The surface at issue is a patch of neighboring strands with a loop at its edge, on copper resistance protein C from Idiomarinaceae. It offers a binder a mix of acidic, basic and greasy side chains, along with stretches of exposed backbone. The binder is a nanobody, a single antibody domain that reaches its target mainly through three loops, CDR1, CDR2 and CDR3. Structures and outcomes alike are computed here, not measured, so experiments might tell a different story.

Target sequence: MKNLLKVALGAAMLLSISAHAHDELISSTPGDGTLLTASPSQIKLTFSGEVRLISVELLSDSGDTQALDFTMSRTAQAVKEIPVADDLSAGTYTVEWRAMSSDSHRMSGAFSFEVK

Starting binder sequence: QVQLQESGGGTVQPGGSLKLSCSAAPEDIDDLRGMGWFRQAPGQEREFVAGIYWLSGITYYADSVKGRFTISRDNAMNAVYLQMNSVKAEDTAVYYCAARDYESNKPSQEDFQYWGQGTQVTVSS

In silico complex, binder last:
Amino acid sequence: MKNLLKVALGAAMLLSISAHAHDELISSTPGDGTLLTASPSQIKLTFSGEVRLISVELLSDSGDTQALDFTMSRTAQAVKEIPVADDLSAGTYTVEWRAMSSDSHRMSGAFSFEVK
Amino acid sequence: QVQLQESGGGTVQPGGSLKLSCSAAPEDIDDLRGMGWFRQAPGQEREFVAGIYWLSGITYYADSVKGRFTISRDNAMNAVYLQMNSVKAEDTAVYYCAARDYESNKPSQEDFQYWGQGTQVTVSS
């Protein structure tokens, strides 16, 4: 009668987190996981430090790209506002972004929101 | 530069299944925006089959393969796969793996810049 419960523990996920080095996305509008009752007019990204946003794409859940009015700037900034060119229909949308931190580290991420 | 290598092609009976694989060179993988599969039958233009966005994992398909083919990724192996189920004679073609790099900021499925050499799939009826 030995049920070995393995424990797993070790999993202290080492969120180590060194990934928190300097610059990371600290908030967005629309926020990740939010439900909006109207199409947003822009995507706003706020980073913990100044970054150069290299690319951003807005995707529907079917993989269709939605138009953004984005031009890459040479100037590093902590807040980036990207206009959404056309109203979004109801559905789930995902933003993918890539940036370069001021100390030249590459960063990227994705977040999603829903439009009712 | 991204280097792409397809494998898994071969002959399959109608209604059967086949899985294609494509590996990508690791040093360029973090710059990929997405990967996909295209195909070309003799005398035809190359046509899109399926794509996947690398960061989010969102997939999309040509109407002709929806419900039968599934694209997937394995980030640890730097690879994408195309599971082909319920194959039909019209699926016979050379299948190409393709990738979009980070520097292409145009929102278009046709903006794939890197291509493999292709692998033949033959559905023998």

Residues are numbered sequentially along each chain as shown. On the target, the strands contribute E57, L59, T94, E96, R98, R106 and S108, among others, and the loop runs from D61 to T65. In the starting model, CDR1 of the binder places D31 and R33 in salt bridges with the target's R106 and E57. CDR2 lies across L59, G63, E96 and R98, and CDR3 adds R100, near E57, and Y102, against I54 and R98. Each round below changed one or two binder residues in the best design so far, called the baseline.

## Round 1: position 32

The mutation was L to I at position 32, in CDR1. Per the model, it probably lowered affinity for the target, so the baseline stayed as it was. L32 made a hydrogen bond from its backbone to the target's R98, and I32 kept it. Elsewhere there were even small gains: the binder's D30 packed on R106, S56 packed on T94, and the side chain of N105 bonded to the backbone of T65. The contacts therefore do not explain the loss.

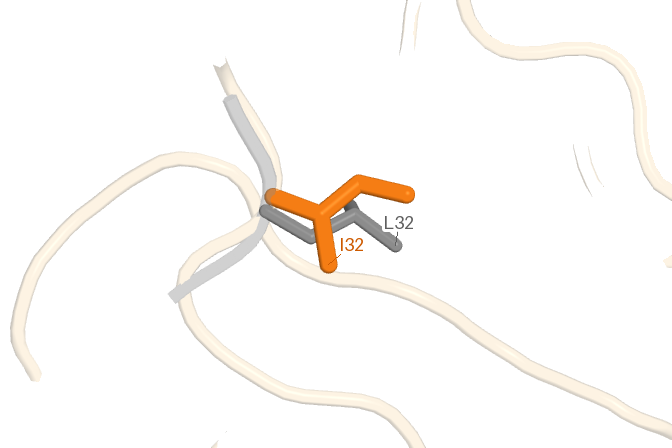
Close-up of L to I at position 32, with the old side chain in gray and the new one in orange; no target residue, which would be blue, is close enough to be drawn. These views use one predicted model apiece and draw its polar contacts as dashes; the discussion ignores those that don't recur across predictions.

## Round 2: positions 55 and 102

Two mutations were made together: L to R at position 55, in CDR2, and Y to Q at position 102, in CDR3. For the binder carrying both, association with the target was predicted to be strongly disfavored relative to the baseline, which was kept. L55 had packed on the target's E96, R98 and S108, and Y102 on I54 and R98. The pair left no binding pose the model could trust. A likely reason is that greasy and aromatic surface gave way to charged and polar groups, but the two effects cannot be separated here.

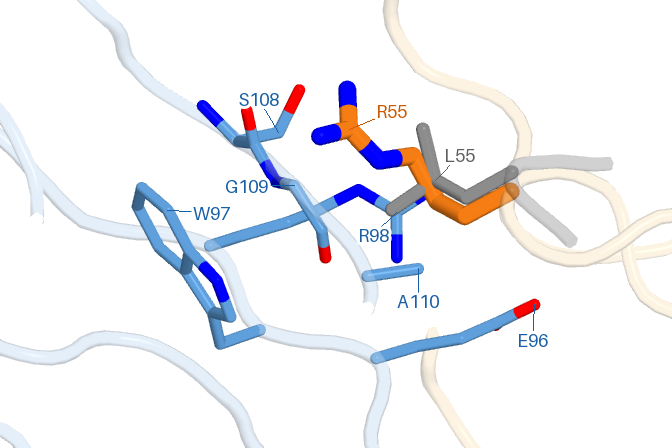
Close-up of L to R at position 55, laid onto the earlier design's pose, with the target's E96, W97, R98, S108, G109 and A110.

## Round 3: position 106

The mutation was K to R at position 106, in CDR3. In comparison to the baseline, the binder carrying it showed a predicted gain in affinity for the target, and R106 of the binder was carried forward. Neither the old lysine nor the new arginine held a steady contact with the target. Both are positively charged, so the character of the position hardly changed, and the contacts offer no explanation for the gain. This binder residue should not be confused with the target's own R106.

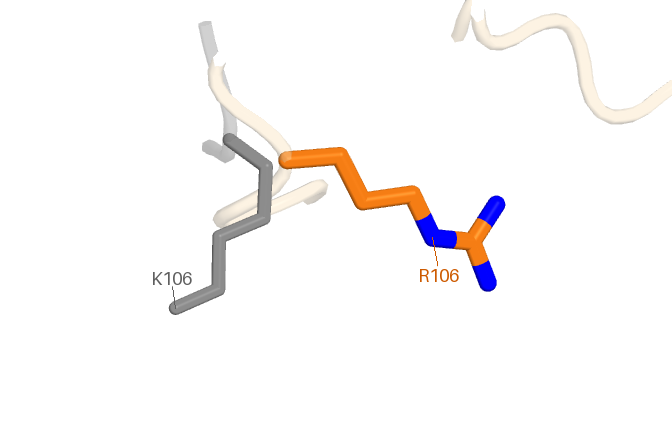
Close-up of K to R at position 106, the old binder laid onto the new pose; no target residue is close enough to be drawn.

## Round 4: position 109

The mutation was Q to R at position 109, near the end of CDR3. With it in place, binding to the target was predicted to be stronger than for the baseline, so R109 joined the design. Q109 had only grazed the target's S62, G63 and D64. The side chain of R109 formed a hydrogen bond to the backbone of S62 and a salt bridge with D64. The gain probably reflects the new positive charge beside an acidic residue, where the neutral glutamine could form no salt bridge.

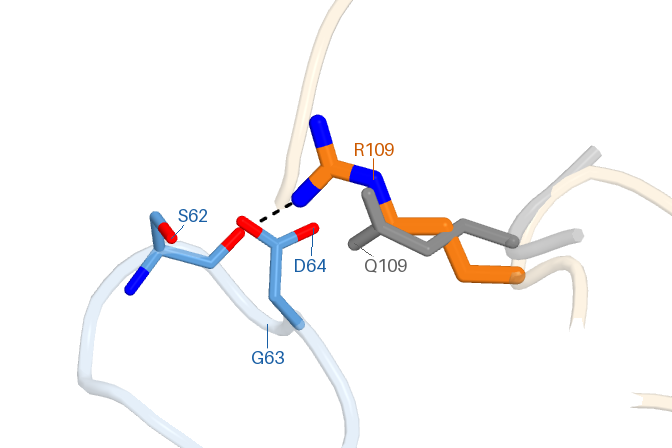
Close-up of Q to R at position 109, with the target's S62, G63 and D64.

## Round 5: position 33

The mutation was R to V at position 33, in CDR1. Per the model, it probably lowered affinity for the target by a wide margin, and the baseline was retained. R33 had packed on the target's E57 and formed a salt bridge with it. With V33, no reliable pose emerged. Valine is uncharged and cannot replace that salt bridge, which is the likeliest source of the loss.

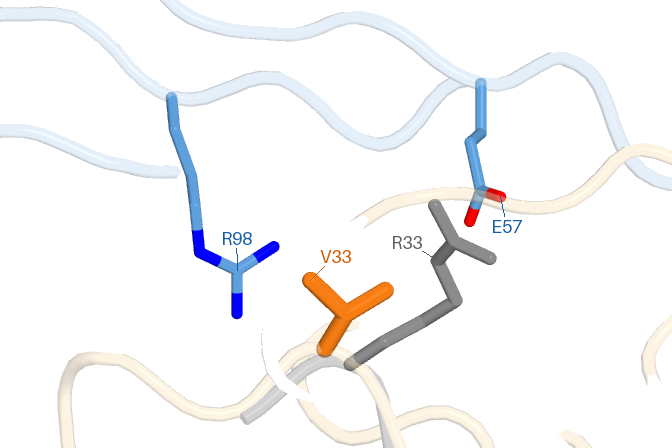
Close-up of R to V at position 33, with the target's E57 and R98.

## Round 6: position 107

The mutation was P to I at position 107, in CDR3. For the binder carrying it, association with the target was predicted to be on par with the baseline, and P107 stayed. The proline had no steady contact with the target, and the isoleucine gained only a glancing one with T65. So slight a change at the interface fits a neutral result.

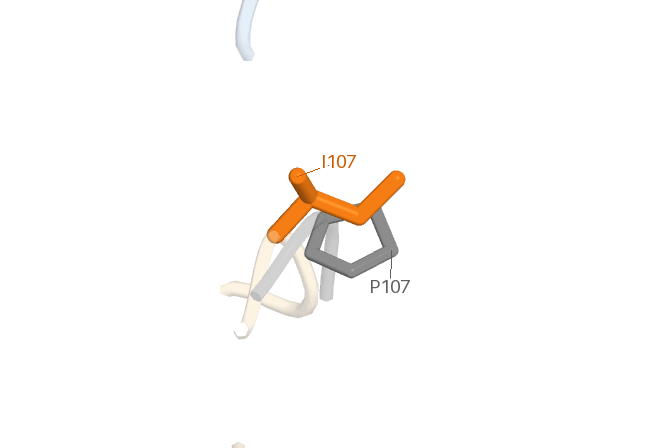
Close-up of P to I at position 107; no target residue is close enough to be drawn.

## Round 7: position 60

The mutation was Y to S at position 60, at the far end of CDR2. In comparison to the baseline, the binder carrying it showed a large predicted loss of affinity for the target, so Y60 was kept. The tyrosine had touched the target's S62 only lightly, and S60 made similarly light contact with S62 and G63. Elsewhere, R109 lost its hydrogen bond to the backbone of S62. Losing a large aromatic side chain may have weakened this edge of the interface, though the contacts alone do not account for so big a drop.

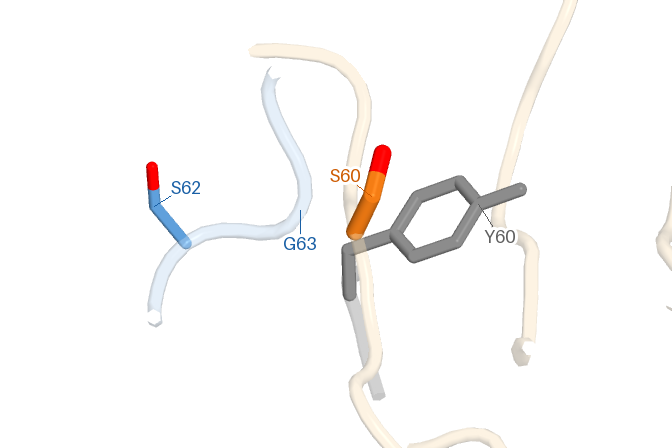
Close-up of Y to S at position 60, with the target's S62 and G63.

## Round 8: positions 53 and 102

Two mutations came together: Y to N at position 53, in CDR2, and Y to I at position 102, in CDR3. With both in place, binding to the target was predicted to be far weaker than for the baseline, which did not change. Y53 had packed on the target's L59, G63 and E96, and its side chain had bonded to the backbone of G63. Y102 had packed on I54 and R98. The model could no longer place the binder with confidence. Two aromatic side chains vanished at once, a plausible cause, but this round cannot say which mattered more.

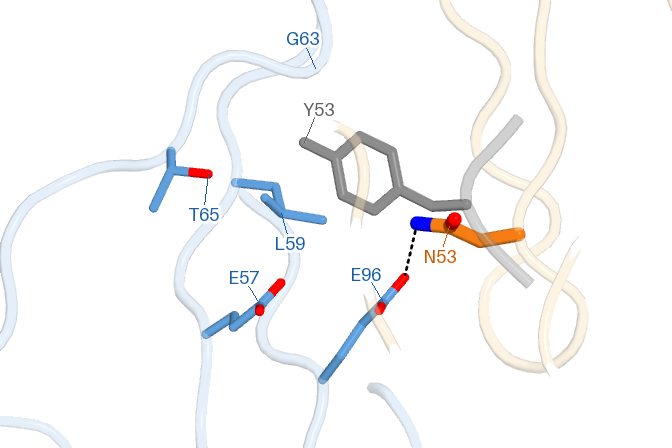
Close-up of Y to N at position 53, with the target's E57, L59, G63, T65 and E96.

## Round 9: position 53

The mutation was Y to H at position 53, this time alone. Per the model, it probably lowered affinity for the target severely, and the baseline kept Y53. The residue replaced was the same tyrosine, with its packing on L59, G63 and E96 and its hydrogen bond to the backbone of G63. Again no dependable pose resulted. Histidine is aromatic but smaller and more polar, so it probably could not supply the same broad contact. This result ties a large loss to position 53 by itself.

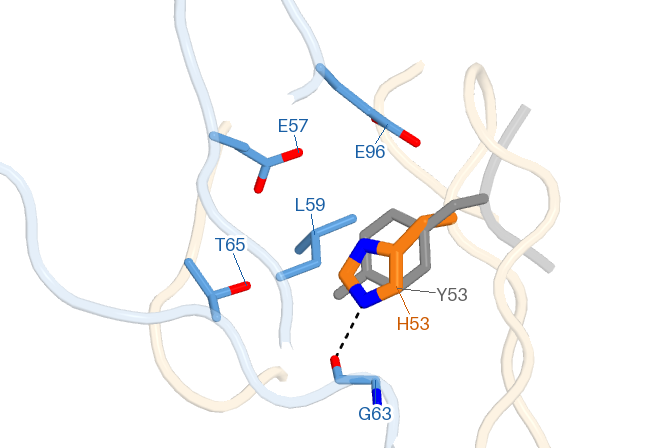
Close-up of Y to H at position 53, with the target's E57, L59, G63, T65 and E96.

## Round 10: position 102

The mutation was Y to N at position 102, in CDR3. For the binder carrying it, association with the target was predicted to be disfavored relative to the baseline, so Y102 remained. The tyrosine's packing on the target's I54 and R98 disappeared, and N102 held no steady contact. The surroundings changed too. R33 stopped packing on E57 and came close to R98, which has the same charge. The binder's E103 packed on E57, also of like charge. Y53 lost its packing on E96, and R109 its bond to the backbone of S62. Small, polar asparagine probably could not replace the tyrosine's aromatic surface.

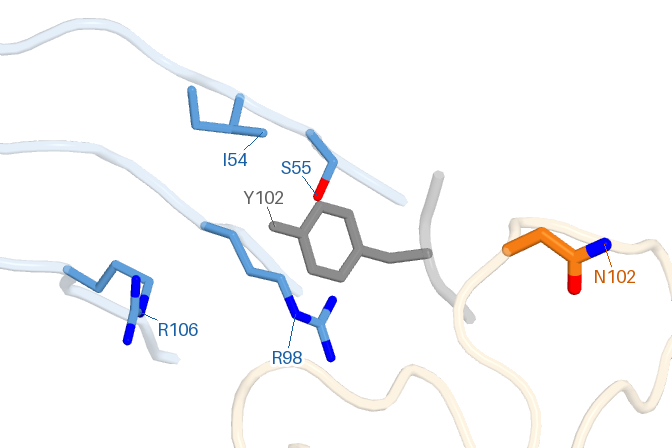
Close-up of Y to N at position 102, with the target's I54, S55, R98 and R106.

## Round 11: positions 56 and 100

Two mutations were combined: S to Y at position 56, in CDR2, and R to H at position 100, in CDR3. In comparison to the baseline, the binder carrying both showed a large predicted loss of affinity for the target, and neither was adopted. S56 had packed on the target's E96 and bonded to it through both its backbone and its side chain. R100 had no steady contact in this baseline. The double mutant gave no trustworthy pose. Tyrosine's much greater bulk in place of serine is one possible reason, but the pairing leaves the share of each mutation open.

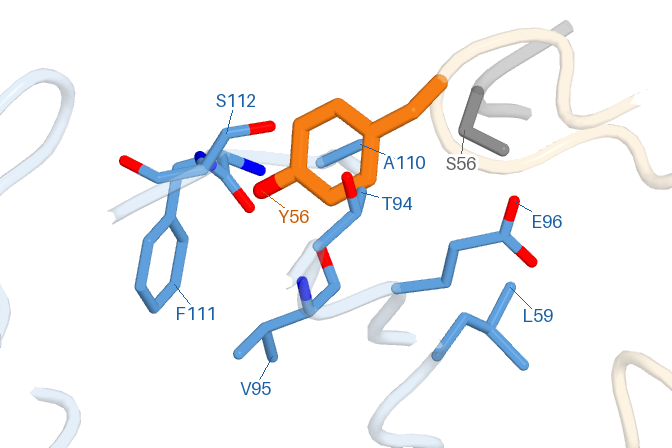
Close-up of S to Y at position 56, laid onto the earlier design's pose, with the target's L59, T94, V95, E96, A110, F111 and S112.

## Round 12: position 55

The mutation was L to I at position 55, in CDR2. With it in place, binding to the target was predicted to be stronger than for the baseline, and I55 was carried forward. L55 had packed on the target's E96, R98 and S108. I55 kept all three contacts and added G109. The two side chains are equally greasy and similar in size, so the gain may come from that slightly wider packing.

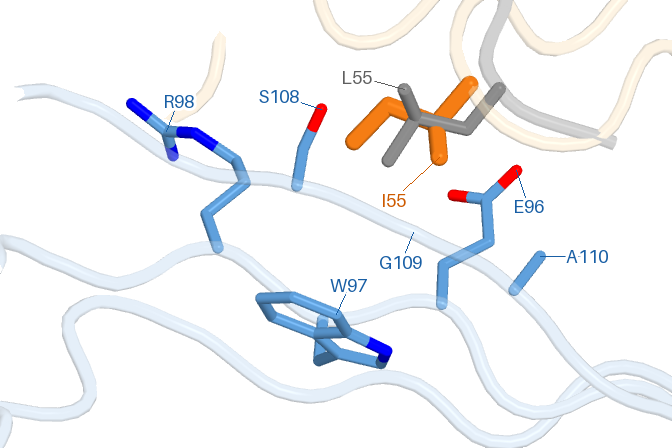
Close-up of L to I at position 55, with the target's E96, W97, R98, S108, G109 and A110.

## Round 13: position 30

The mutation was D to L at position 30, in CDR1. Per the model, it probably did not alter affinity for the target, and the baseline kept D30. The aspartate had only brushed the target's R98 and R106, and the leucine brushed R106 alone. A negative charge near two arginines might look valuable, but so loose a contact probably contributed little.

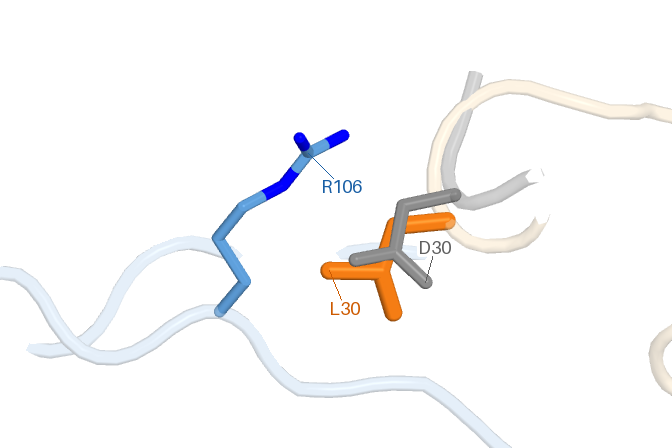
Close-up of D to L at position 30, with the target's R106.

## Round 14: positions 58 and 105

Two mutations were made together: I to L at position 58, in CDR2, and N to R at position 105, in CDR3. For the binder carrying both, association with the target was predicted to be favored over the baseline, and both were carried forward. I58 had packed on the target's L59 and T94, while L58 packed on L59 only. N105 had no steady contact, and R105 lightly touched E57. Y60 now packed on S62 and G63, whereas R33 lost its packing on E57 and R109 its salt bridge with D64. The firmer seat of Y60 may have helped, but the gain cannot be assigned to either mutation.

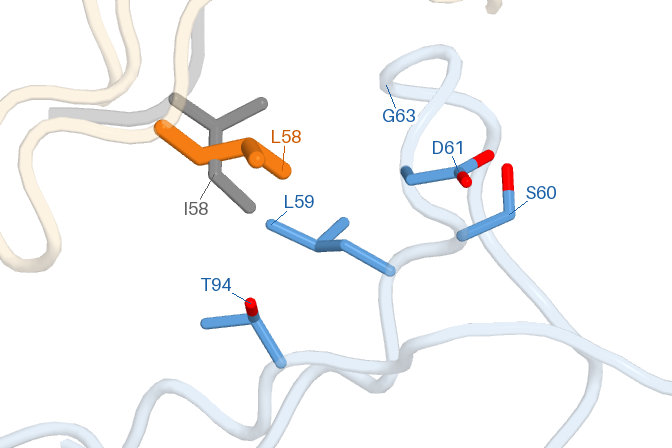
Close-up of I to L at position 58, with the target's L59, S60, D61, G63 and T94.

## Round 15: positions 32 and 54

Two mutations were paired: L to I at position 32, in CDR1, and W to L at position 54, in CDR2. In comparison to the baseline, the binder carrying both showed no predicted change in affinity for the target, so neither was kept. Position 32 had no steady contact before or after, and position 54 only skimmed the target's E96 either way. Nearby, the salt bridge to R106 passed from D31 to D30. R33 gained a hydrogen bond to T65, P107 gained one between backbones with T65, and Y53 lost its packing on E96. These gains and losses may roughly cancel.

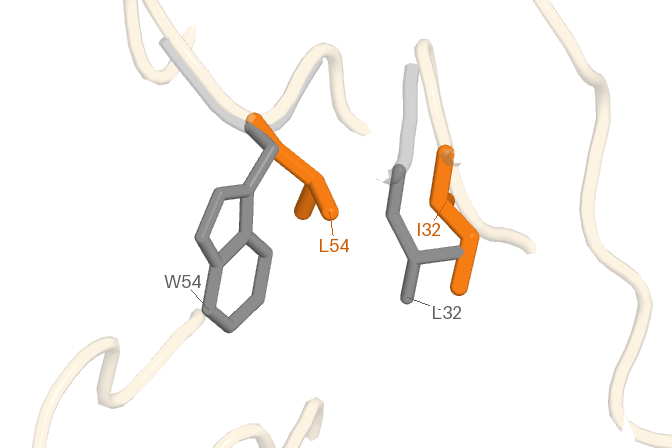
Close-up of W to L at position 54 and L to I at position 32; no target residue is close enough to be drawn.

## Round 16: position 56

The mutation was S to H at position 56, with nothing else changed. With it in place, binding to the target was predicted to be far weaker than for the baseline, which kept S56. The serine's packing on E96 and its two hydrogen bonds there, one from the backbone and one from the side chain, were at stake, and the model found no convincing pose for H56. Histidine, like tyrosine, is much larger than serine, so size is a plausible common problem.

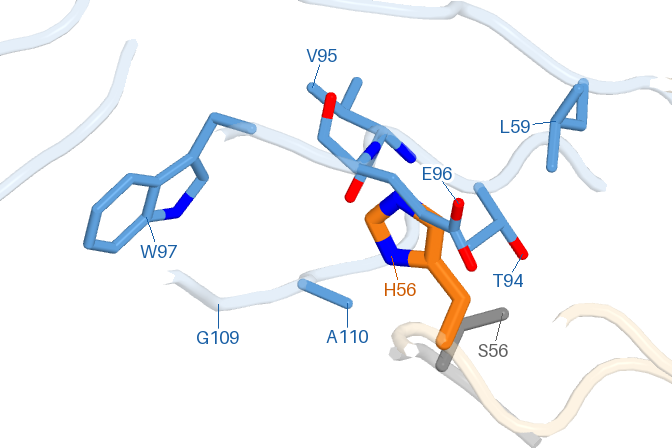
Close-up of S to H at position 56, laid onto the earlier design's pose, with the target's L59, T94, V95, E96, W97, G109 and A110.

## Round 17: position 102

The mutation was Y to E at position 102, in CDR3. Per the model, it probably lowered affinity for the target greatly, and Y102 stayed. In this baseline the tyrosine packed on the target's R98. E102 held no steady contact, despite carrying the charge opposite to that arginine, and the whole pose shifted. L32 regained a backbone hydrogen bond to R98, but R33 moved close to that like-charged residue and E103 packed on E57. R109 lost both its bond to the backbone of S62 and its packing on G63. The missing aromatic surface is again the likeliest cause.

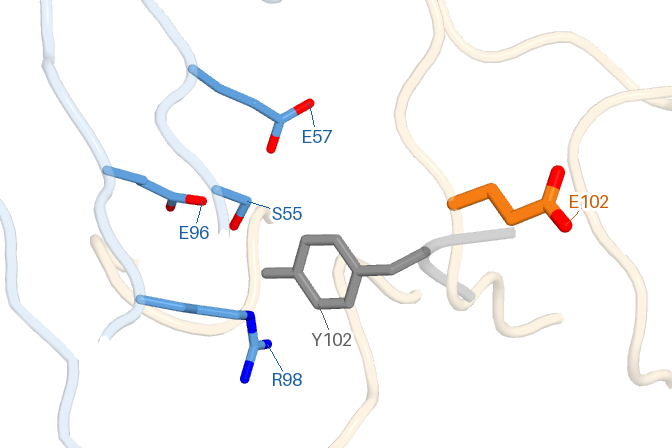
Close-up of Y to E at position 102, with the target's S55, E57, E96 and R98.

## Round 18: position 102

The mutation was Y to N at position 102, seen in round 10 but now made in a later baseline. For the binder carrying it, association with the target was predicted to be strongly disfavored relative to the baseline, a bigger drop than before. Packing on R98 was lost and N102 found no steady partner. L32 regained its backbone bond to R98, while R33 sat near R98 and E103 near E57, both pairs of like charge. R109 again lost its hold on S62 and G63. As before, asparagine probably offers too little surface here.

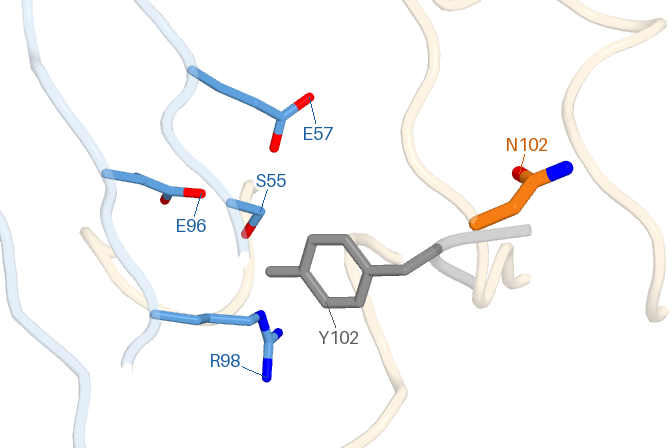
Close-up of Y to N at position 102, with the target's S55, E57, E96 and R98.

## The final design

The best design overall was the baseline set in round 14. It carries L to I at 55, I to L at 58, N to R at 105, K to R at 106 and Q to R at 109, and its predicted binding is far stronger than that of the starting binder.

Final binder sequence: QVQLQESGGGTVQPGGSLKLSCSAAPEDIDDLRGMGWFRQAPGQEREFVAGIYWISGLTYYADSVKGRFTISRDNAMNAVYLQMNSVKAEDTAVYYCAARDYESRRPSREDFQYWGQGTQVTVSS

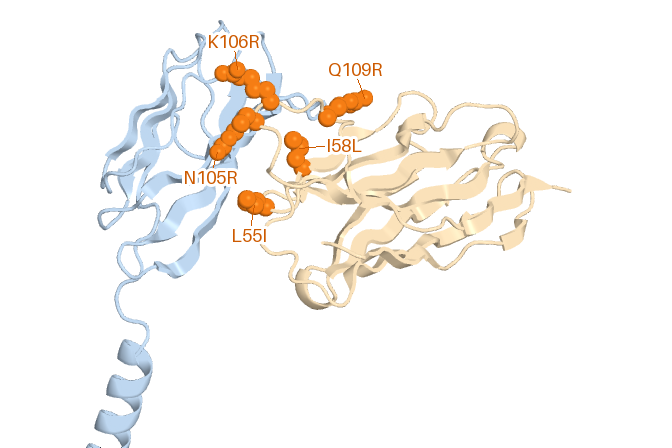
The whole final complex, with the target in pale blue, the binder in pale orange, and the side chains that differ from the start as orange spheres.

## What this target wants from a binder

The predictions favor large aromatic side chains at three binder positions. Y53 covers L59, G63 and E96, Y60 rests on S62 and G63, and Y102 packs on R98. Every replacement tried at these positions was predicted to be worse, whether alone or in a pair, and at 102 even an acidic partner for R98 did not help.

Charge counts where it meets its opposite. An arginine at 33 pairs with E57, and its one uncharged replacement fared badly. An arginine at 109 suits the loop around S62 and G63, though its salt bridge with D64 did not last into the final model. D31 pairs with R106 but was never varied.

Position 56 favors a small serine against E96, and both larger residues tried there were predicted to fail, one of them in a pair. Position 55 favors a compact greasy residue, isoleucine over leucine. Arginine there did badly, but only alongside a change at 102. Leucine at 58 and arginine at 105 are favored only as a pair, and arginine at 106 helped for reasons the contacts do not show.

Positions 30 and 107 looked tolerant in the single changes tried. Position 32 is less clear, since isoleucine lowered predicted affinity alone but was neutral when paired with leucine at 54. Above all, the predictions advise against trading the tyrosines for smaller or polar residues, removing the charge at 33, or adding bulk at 56.